The surface this antibody covers combines a helical stretch, bearing both hydrophobic and charged side chains, with an acidic loop and a neighboring strand. It belongs to a polymerase beta nucleotidyltransferase domain-containing protein from a Latescibacteria bacterium. All structures and binding effects described here are computed, and none has been measured.

Target sequence: MFETDVLDRALKARRGQRNRERVALIDHVASALRVCREKYGVREAFIVGSLIFPHRWDHKSDVDVAIGGASNHILDVMKVVEDVVERDVDVIDLDLHMSADRFRKKGMKIYG

Starting antibody variable domains: VH: QVQLQQSGPELVKPGASVKISCKASGYTSDDGYSSWVKQRPGEGPEWIGRIDPDNGKISSTGKFKDKATLTADKSSNTAYIHLSSLTSEDSAVYFCARELGPFTMAYWGQGTTLTVSS VL: DIQMTQSPASLSASVGEAVTITCRLSENVYVRVAWYQQKQGKSPQLLVYRASTLFEGVPSRFSGSGSGTQFSLKINSLQPEDFGTYYCQHIRNRLYTFGGGTKLEIK

Structure prediction before any mutation:
Amino acid sequence: MFETDVLDRALKARRGQRNRERVALIDHVASALRVCREKYGVREAFIVGSLIFPHRWDHKSDVDVAIGGASNHILDVMKVVEDVVERDVDVIDLDLHMSADRFRKKGMKIYG
Amino acid sequence: QVQLQQSGPELVKPGASVKISCKASGYTSDDGYSSWVKQRPGEGPEWIGRIDPDNGKISSTGKFKDKATLTADKSSNTAYIHLSSLTSEDSAVYFCARELGPFTMAYWGQGTTLTVSS
Amino acid sequence: DIQMTQSPASLSASVGEAVTITCRLSENVYVRVAWYQQKQGKSPQLLVYRASTLFEGVPSRFSGSGSGTQFSLKINSLQPEDFGTYYCQHIRNRLYTFGGGTKLEIK
Repeated sequence: MFETDVLDRALKARRGQRNRERVALIDHVASALRVCREKYGVREAFIVGSLIFPHRWDHKSDVDVAIGGASNHILDVMKVVEDVVERDVDVIDLDLHMSADRFRKKGMKIYG
Repeated sequence: QVQLQQSGPELVKPGASVKISCKASGYTSDDGYSSWVKQRPGEGPEWIGRIDPDNGKISSTGKFKDKATLTADKSSNTAYIHLSSLTSEDSAVYFCARELGPFTMAYWGQGTTLTVSS
Repeated sequence: DIQMTQSPASLSASVGEAVTITCRLSENVYVRVAWYQQKQGKSPQLLVYRASTLFEGVPSRFSGSGSGTQFSLKINSLQPEDFGTYYCQHIRNRLYTFGGGTKLEIK
């Protein structure tokens, strides 16, 4: 096996592992956001930021979510999602954000 | 209104253990995290860790993992910190705080002075 | 590992003046910064969270700003009760770190 072939396989395996971790994390975040719907009445929820872009995400990336209909529960939602994913979480309030429509258009919709 | 009342000051000998309590009123124990902060004289605050009273889950710095044990009693709205193998470096004021969410230590106890003296 | 610099370490000002305290981080934390006031012999008190959200009951002369790596706390028209020590705090990897503090004294 040529040295170049070994490197190519190692890089492909690394990308595959990263993508499996990213997809699993998306599933965990989506589940946490559904808990927030039930517990706090969140009307709409999106995953945004690097998590929804394979080429931008790595294992050190934060989790970003955008929610609507729950301005009084931003910190509650942050706690629920952080407890599930065990990493830093940022929550964008779609009801107050100047660019809310941009997040709705570009984000991965979970519900709403 | 959340109000936090800590147990009184402690004077103990090196090698002893102490348990400090923090009782919340006006909220149930599932209203967020309970955090603990150490502050030595003339120094800034130092975060020890937090506990979720609802499920007992703990996050803490590695510095305190073998020194401090956090517990909570949801039925009495009381959080506890147990400090073991005490030395003079543990002499400090210990504060409890209740978070509204991550990094939002909104409500603070009055502090408990621990003096470790021969 | 995140380096955090709070400046200035101390500051003298007169009642009625405006002051600004800064907190600089070596990594982007978006808005995961809070500010606390601590008076001598008392517990810290939350002023600002999420970089710019004023905690309930905090006077409007306090304001926070910043995103990413640089954050500021501004106090407009200082009052006698505003003297004390101010701390920024960030969270990264679910661990909380307080800044070195800024001691605000009356001139």

Heavy- and light-chain residues carry the prefixes H: and L:, target residues carry none, and numbering runs sequentially along each chain. Each mutant is made from, and compared with, the template, meaning the best design so far.

Problem: H:Leu100 grazes Leu75 and Asp76, H:Phe103 rests on Met78, L:Arg92 forms salt bridges with Asp62 and Asp88, and L:Arg94 lies against Glu86 and Arg87. What follows from H:Leu100 to Pro, H:Phe103 to Leu, L:Arg92 to Tyr and L:Arg94 to Asn?

Solution: Predicted binding is greatly reduced, and no reliable complex emerges. Removing positive charge beside the acidic loop may contribute, though no mutation can be singled out.

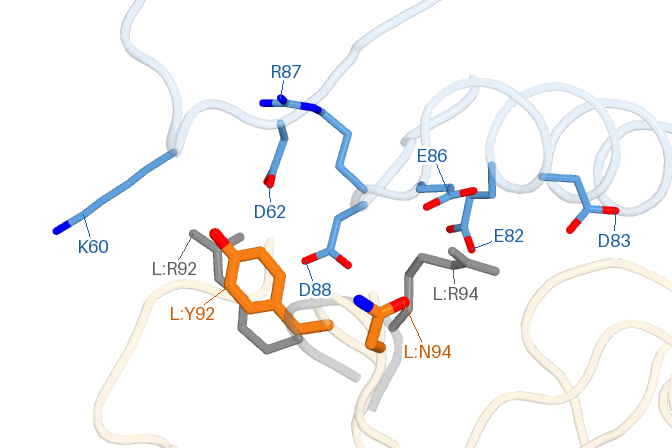
L:Arg94 to Asn and L:Arg92 to Tyr are overlaid on the template near Asp62, Glu86, Arg87 and Asp88, with old side chains gray, new ones orange and target residues blue. The close-ups each come from a single predicted structure, whose polar contacts are dashed; the description keeps to bonds found in a majority of the models.

Problem: H:Gly32, H:Arg50 and H:Leu100 only brush Lys79, Glu82 and the Leu75 region, respectively, while H:Thr104 sits against Leu75. How does a mutant with H:Gly32 to Pro, H:Arg50 to Leu, H:Leu100 to Gly and H:Thr104 to Val fare?

Solution: The set is computed to be strongly unfavorable, leaving the antibody's placement uncertain. Proline and glycine change backbone flexibility, so the loops may lose their shape.

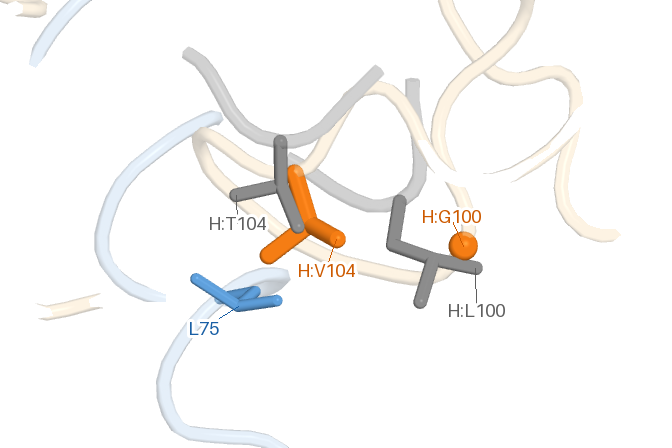
H:Thr104 to Val and H:Leu100 to Gly are overlaid on the template beside Leu75.

Problem: H:Leu100, in CDR-H3, makes only glancing contact with Leu75 and Asp76. What does H:Leu100 to Arg do alone?

Solution: Predicted binding is improved, and this mutant becomes the template. The arginine's contacts are just as faint. Elsewhere, H:Arg50 gains a salt bridge with Glu82 and L:Arg94 settles against that glutamate, while L:Arg92 loses its bridges to Asp62 and Asp88. Local contacts do not explain the gain, but added positive charge plausibly suits this acidic surface.

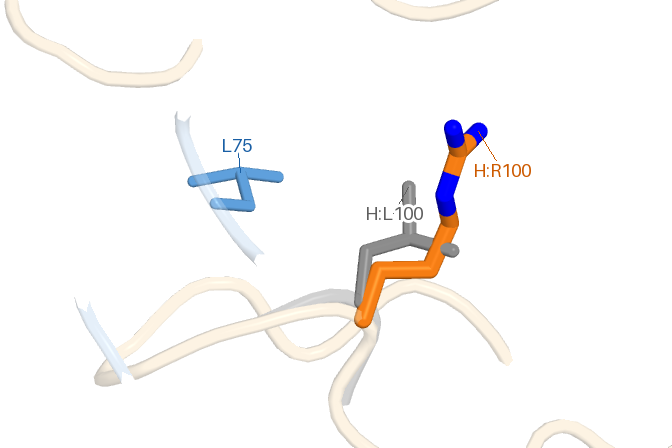
H:Leu100 to Arg is shown beside Leu75.

Problem: L:Arg94 lies along Glu82, Glu86 and Arg87, hydrogen bonds to the Glu86 backbone, and bonds to Asp88 through its own backbone. What is the effect of L:Arg94 to Asp?

Solution: This mutation alone sharply reduces predicted binding, with no dependable binding mode. Aspartate is probably too short to preserve the packing, and it brings negative charge among the target's carboxylates.

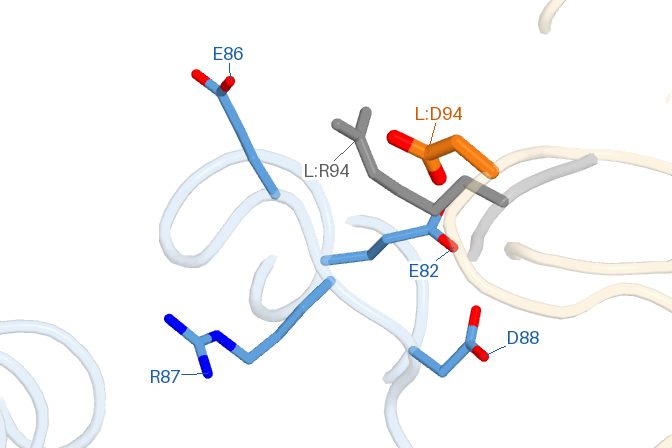
L:Arg94 to Asp is overlaid on the template near Glu82, Glu86, Arg87 and Asp88.

Problem: H:Tyr33 leans on Lys79 and hydrogen bonds to Glu82 and Asp83, H:Asp52 pairs with Lys79 but lies near the like-charged Asp83, H:Gly101 skims Leu75, and L:Arg94 lines the acidic loop. What comes of H:Tyr33 to Gln, H:Asp52 to Arg, H:Gly101 to Val and L:Arg94 to His?

Solution: The combination is computed to be highly unfavorable and yields no trustworthy complex. Arginine at H:52 might suit Asp83 but would face positive Lys79, one of several possible causes.

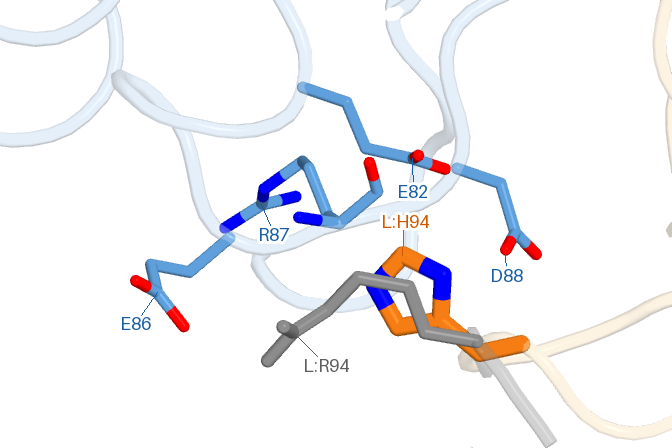
L:Arg94 to His is shown with Glu82, Glu86, Arg87 and Asp88.

Problem: L:Ile91, in CDR-L3, hardly reaches Glu82 and Asp88. What happens with L:Ile91 to Tyr?

Solution: The mutation is computed to be favorable and joins the template. Tyrosine packs against Met78 and Glu82 and hydrogen bonds to Glu82, while L:Arg94 gives up its packing there. The longer side chain seems to suit a mixed site, offering a ring to the methionine and a hydroxyl to the carboxylate.

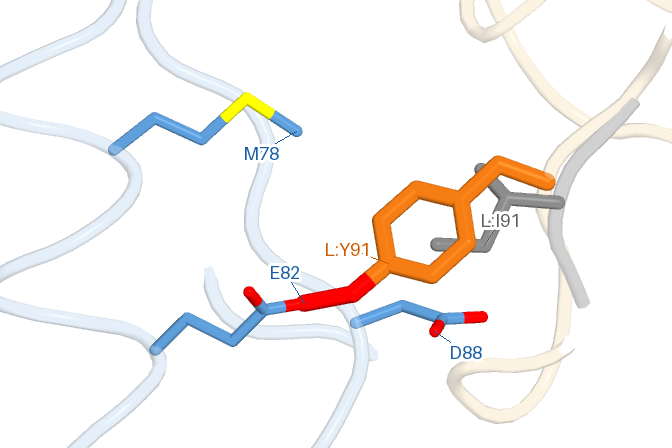
L:Ile91 to Tyr is shown with Met78, Glu82 and Asp88.

Problem: H:Tyr33 contacts Lys79 and Asp83, H:Arg100 grazes Leu75, and L:Tyr30 rests on Asp90. L:Arg32 forms salt bridges with Asp62, Asp88 and Asp90 and also touches Met78. What results from H:Tyr33 to Ser, H:Arg100 to Asp, L:Tyr30 to Phe and L:Arg32 to Pro?

Solution: Predicted binding is severely reduced, and the model finds no convincing fit. Losing the arginine amid the aspartates is a plausible cause, confounded by the other mutations.

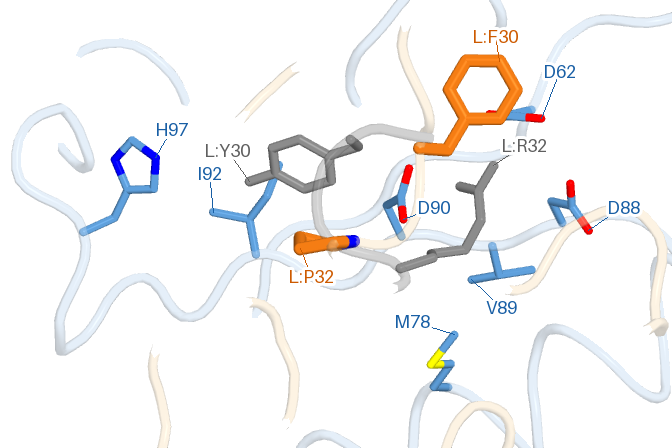
L:Tyr30 to Phe and L:Arg32 to Pro are overlaid on the template near Asp62, Met78, Asp88 and Asp90.

Problem: H:Tyr33 meets Lys79 and Asp83, H:Lys57 pairs with Glu86, H:Phe103 covers Met78, and the L:Asn93 backbone hydrogen bonds to Asp88. How do H:Tyr33 to Trp, H:Lys57 to His, H:Phe103 to Leu and L:Asn93 to Thr act together?

Solution: They are computed to be very unfavorable, with no secure docking. Histidine, being mostly neutral, would replace the salt bridge poorly, and leucine offers Met78 less surface, but these effects cannot be separated.

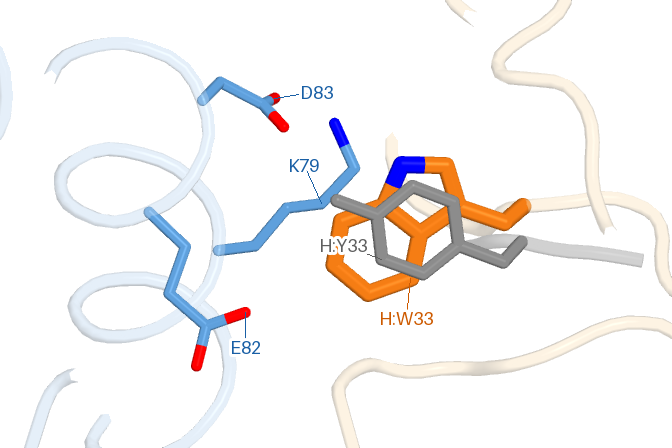
H:Tyr33 to Trp is shown with Lys79, Glu82 and Asp83.

Problem: The H:Asp31 backbone hydrogen bonds to Lys79, which H:Gly32 brushes. H:Arg50 pairs with Glu82, and L:Tyr91 contacts Met78 and Glu82. What about H:Asp31 to Glu, H:Gly32 to Leu, H:Arg50 to Glu and L:Tyr91 to Lys?

Solution: A large reduction in predicted binding follows, and the arrangement of the complex is uncertain. Glutamate at H:50 would likely repel Glu82, and the ring against Met78 is gone, though neither change is isolated.

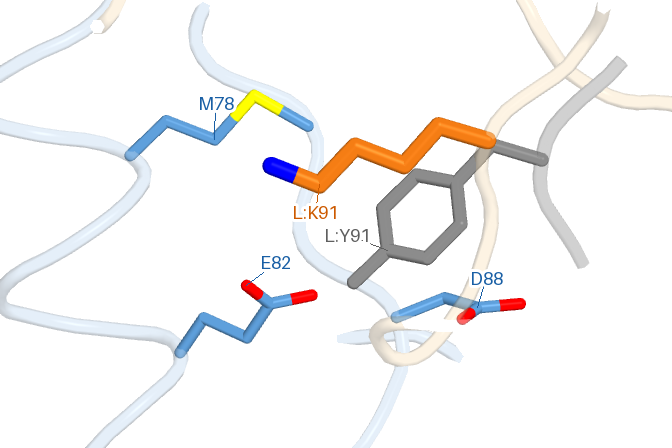
L:Tyr91 to Lys is overlaid on the template near Met78, Glu82 and Asp88.

Problem: H:Tyr33 lays its ring on Lys79 and hydrogen bonds to Asp83. What does H:Tyr33 to Phe change?

Solution: Predicted binding is essentially unchanged, and the template keeps tyrosine. Phenylalanine retains the Lys79 packing without the hydrogen bond, while L:Arg94 replaces H:Pro102 in packing against Glu82. The hydroxyl apparently adds little, perhaps because water serves Asp83 about as well.

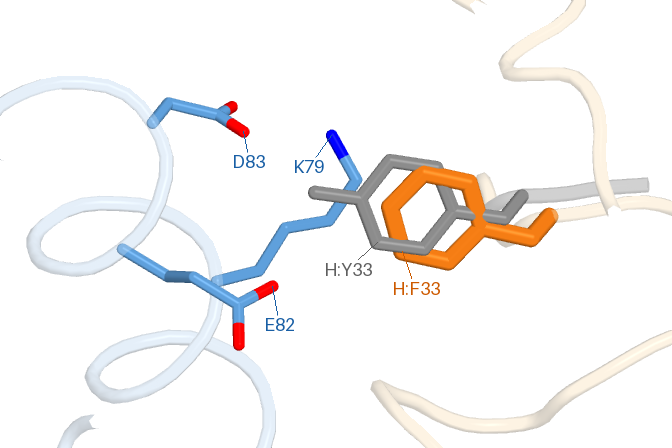
H:Tyr33 to Phe is shown with Lys79, Glu82 and Asp83.

Problem: H:Arg100 has only a faint contact with Leu75. What is the outcome of H:Arg100 to Glu?

Solution: The reversal is computed to be strongly unfavorable, and no credible complex remains. So faint a contact cannot explain this. With arginine preferred to leucine and glutamate faring badly, longer-range electrostatics seems likely, although loop shape could also matter.

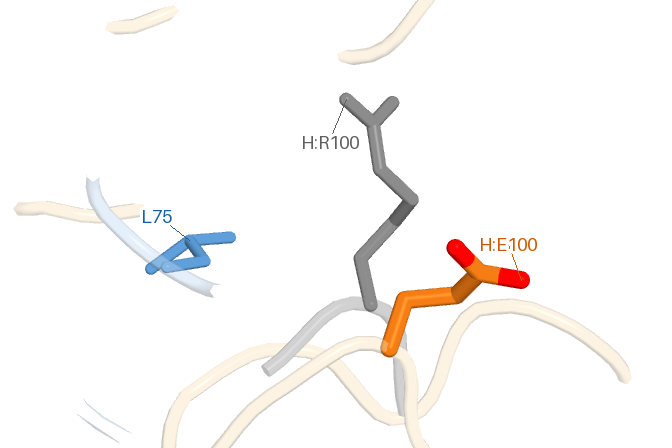
H:Arg100 to Glu is shown beside Leu75.

Problem: L:Arg32, in CDR-L1, bridges to Asp62, Asp88 and Asp90 and packs against Met78 and Asp88. How does L:Arg32 to Met compare?

Solution: Predicted binding is greatly reduced, although the complex still forms in the model. Methionine keeps only the packing on Asp88, and L:Tyr30 loses contact with Asp90. A renewed salt bridge from L:Arg92 to Asp62 does not compensate. The aspartate cluster appears to need arginine's charged, hydrogen-bonding tip as well as its length.

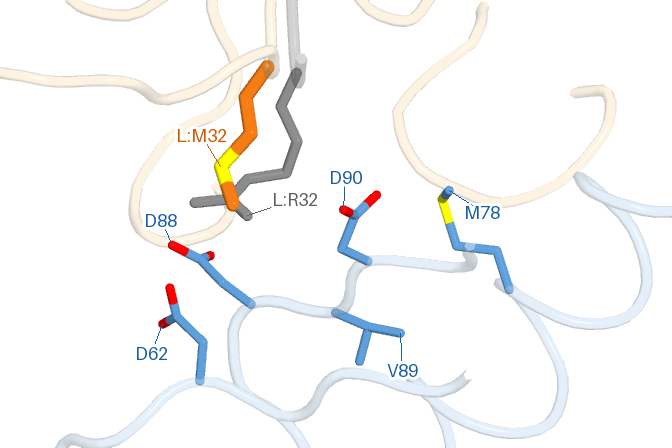
L:Arg32 to Met is shown with Asp62, Met78, Asp88 and Asp90.

Problem: H:Asp52 pairs with Lys79, H:Pro102 nestles against Met78, Lys79 and Glu82, and L:Arg32 engages the aspartates. L:Arg50 lies on Ile74 and Leu75 and hydrogen bonds to the Val91 backbone. What follows from H:Asp52 to Tyr, H:Pro102 to Asp, L:Arg32 to Tyr and L:Arg50 to Met?

Solution: Together they are computed to be highly unfavorable, giving no reliable placement. Salt bridges are removed and a carboxylate is introduced near Glu82, so several causes may overlap.

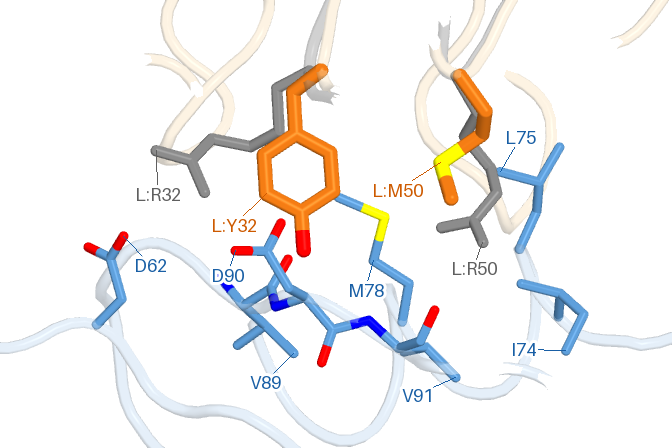
L:Arg32 to Tyr and L:Arg50 to Met are overlaid on the template near Ile74, Leu75, Asp90 and Val91.

Problem: H:Asp30 and H:Glu99 make no lasting target contact, H:Thr104 sits against Leu75, and L:Arg92 just brushes Asp88. What comes of H:Asp30 to Thr, H:Glu99 to Asp, H:Thr104 to Val and L:Arg92 to Lys?

Solution: Predicted binding is improved, and all four mutations enter the template. H:Val104 keeps the Leu75 contact, L:Lys92 grazes Asp62 and Asp88, and H:Thr30 and H:Asp99 still make no steady contact. Valine may suit the hydrophobic leucine, and shedding a negative charge may help, but credit belongs to the set. The same valine appeared in an earlier unfavorable mutant, showing how little a group reveals about one member.

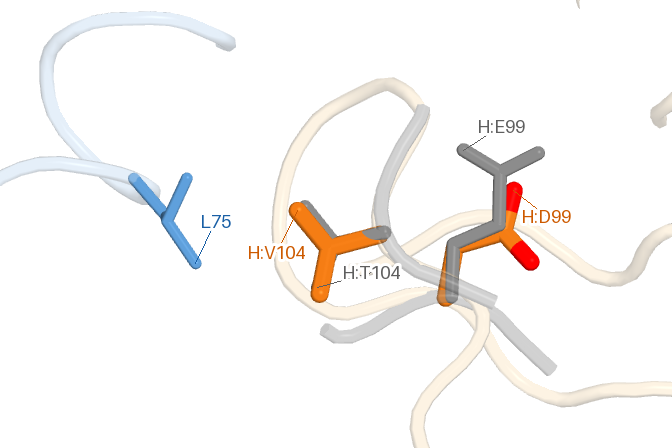
H:Thr104 to Val and H:Glu99 to Asp are shown with Leu75.

Problem: H:Asp31 now pairs with Lys39 and hydrogen bonds to Tyr40, H:Asp52 pairs with Lys79, H:Gly101 skims Leu75 and Lys79, and L:Arg32 holds the aspartates. What do H:Asp31 to Asn, H:Asp52 to Lys, H:Gly101 to Pro and L:Arg32 to Glu produce?

Solution: Predicted binding is sharply reduced, with no dependable complex. The reversals at H:52 and L:32 probably turn attraction into repulsion, though their shares are unknown.

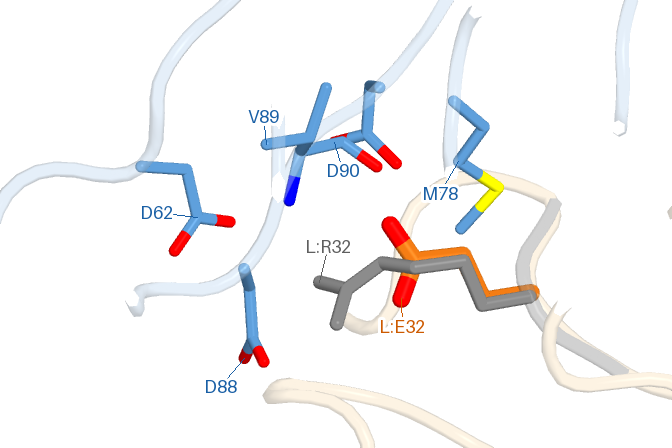
L:Arg32 to Glu is overlaid on the template near Asp62, Asp88 and Asp90.

The best design carries H:Asp30 to Thr, H:Glu99 to Asp, H:Leu100 to Arg, H:Thr104 to Val, L:Ile91 to Tyr and L:Arg92 to Lys. Its interface is modelled with confidence, and its predicted binding is greatly improved over the start.

Final sequences: VH: QVQLQQSGPELVKPGASVKISCKASGYTSTDGYSSWVKQRPGEGPEWIGRIDPDNGKISSTGKFKDKATLTADKSSNTAYIHLSSLTSEDSAVYFCARDRGPFVMAYWGQGTTLTVSS VL: DIQMTQSPASLSASVGEAVTITCRLSENVYVRVAWYQQKQGKSPQLLVYRASTLFEGVPSRFSGSGSGTQFSLKINSLQPEDFGTYYCQHYKNRLYTFGGGTKLEIK

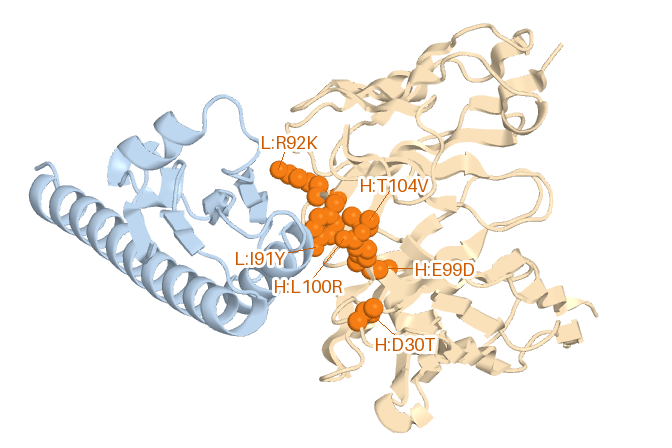
The whole final complex shows the target in pale blue, the antibody in pale orange and the mutated side chains as orange spheres.

The predictions favor positive side chains facing this target's acidic groups: arginine at L:32 for Asp62, Asp88 and Asp90, arginine at L:94 along the acidic loop, and arginine at H:100 near Leu75. They also favor tyrosine at L:91, spanning Met78 and Glu82, while either tyrosine or phenylalanine serves at H:33 against Lys79.

Other contacts are supported less directly. H:Pro102, H:Phe103, H:Val104, L:Tyr49 and L:Arg50 cover the hydrophobic patch of Ile74, Leu75 and Met78. H:Arg50 and H:Lys57 pair with Glu82 and Glu86, while H:Asp31 and H:Asp52 pair with Lys39 and Lys79, so charge is best matched locally. The predictions argue against acidic residues at H:100 or L:94, removing the charge at L:32, and replacing several established contacts at once.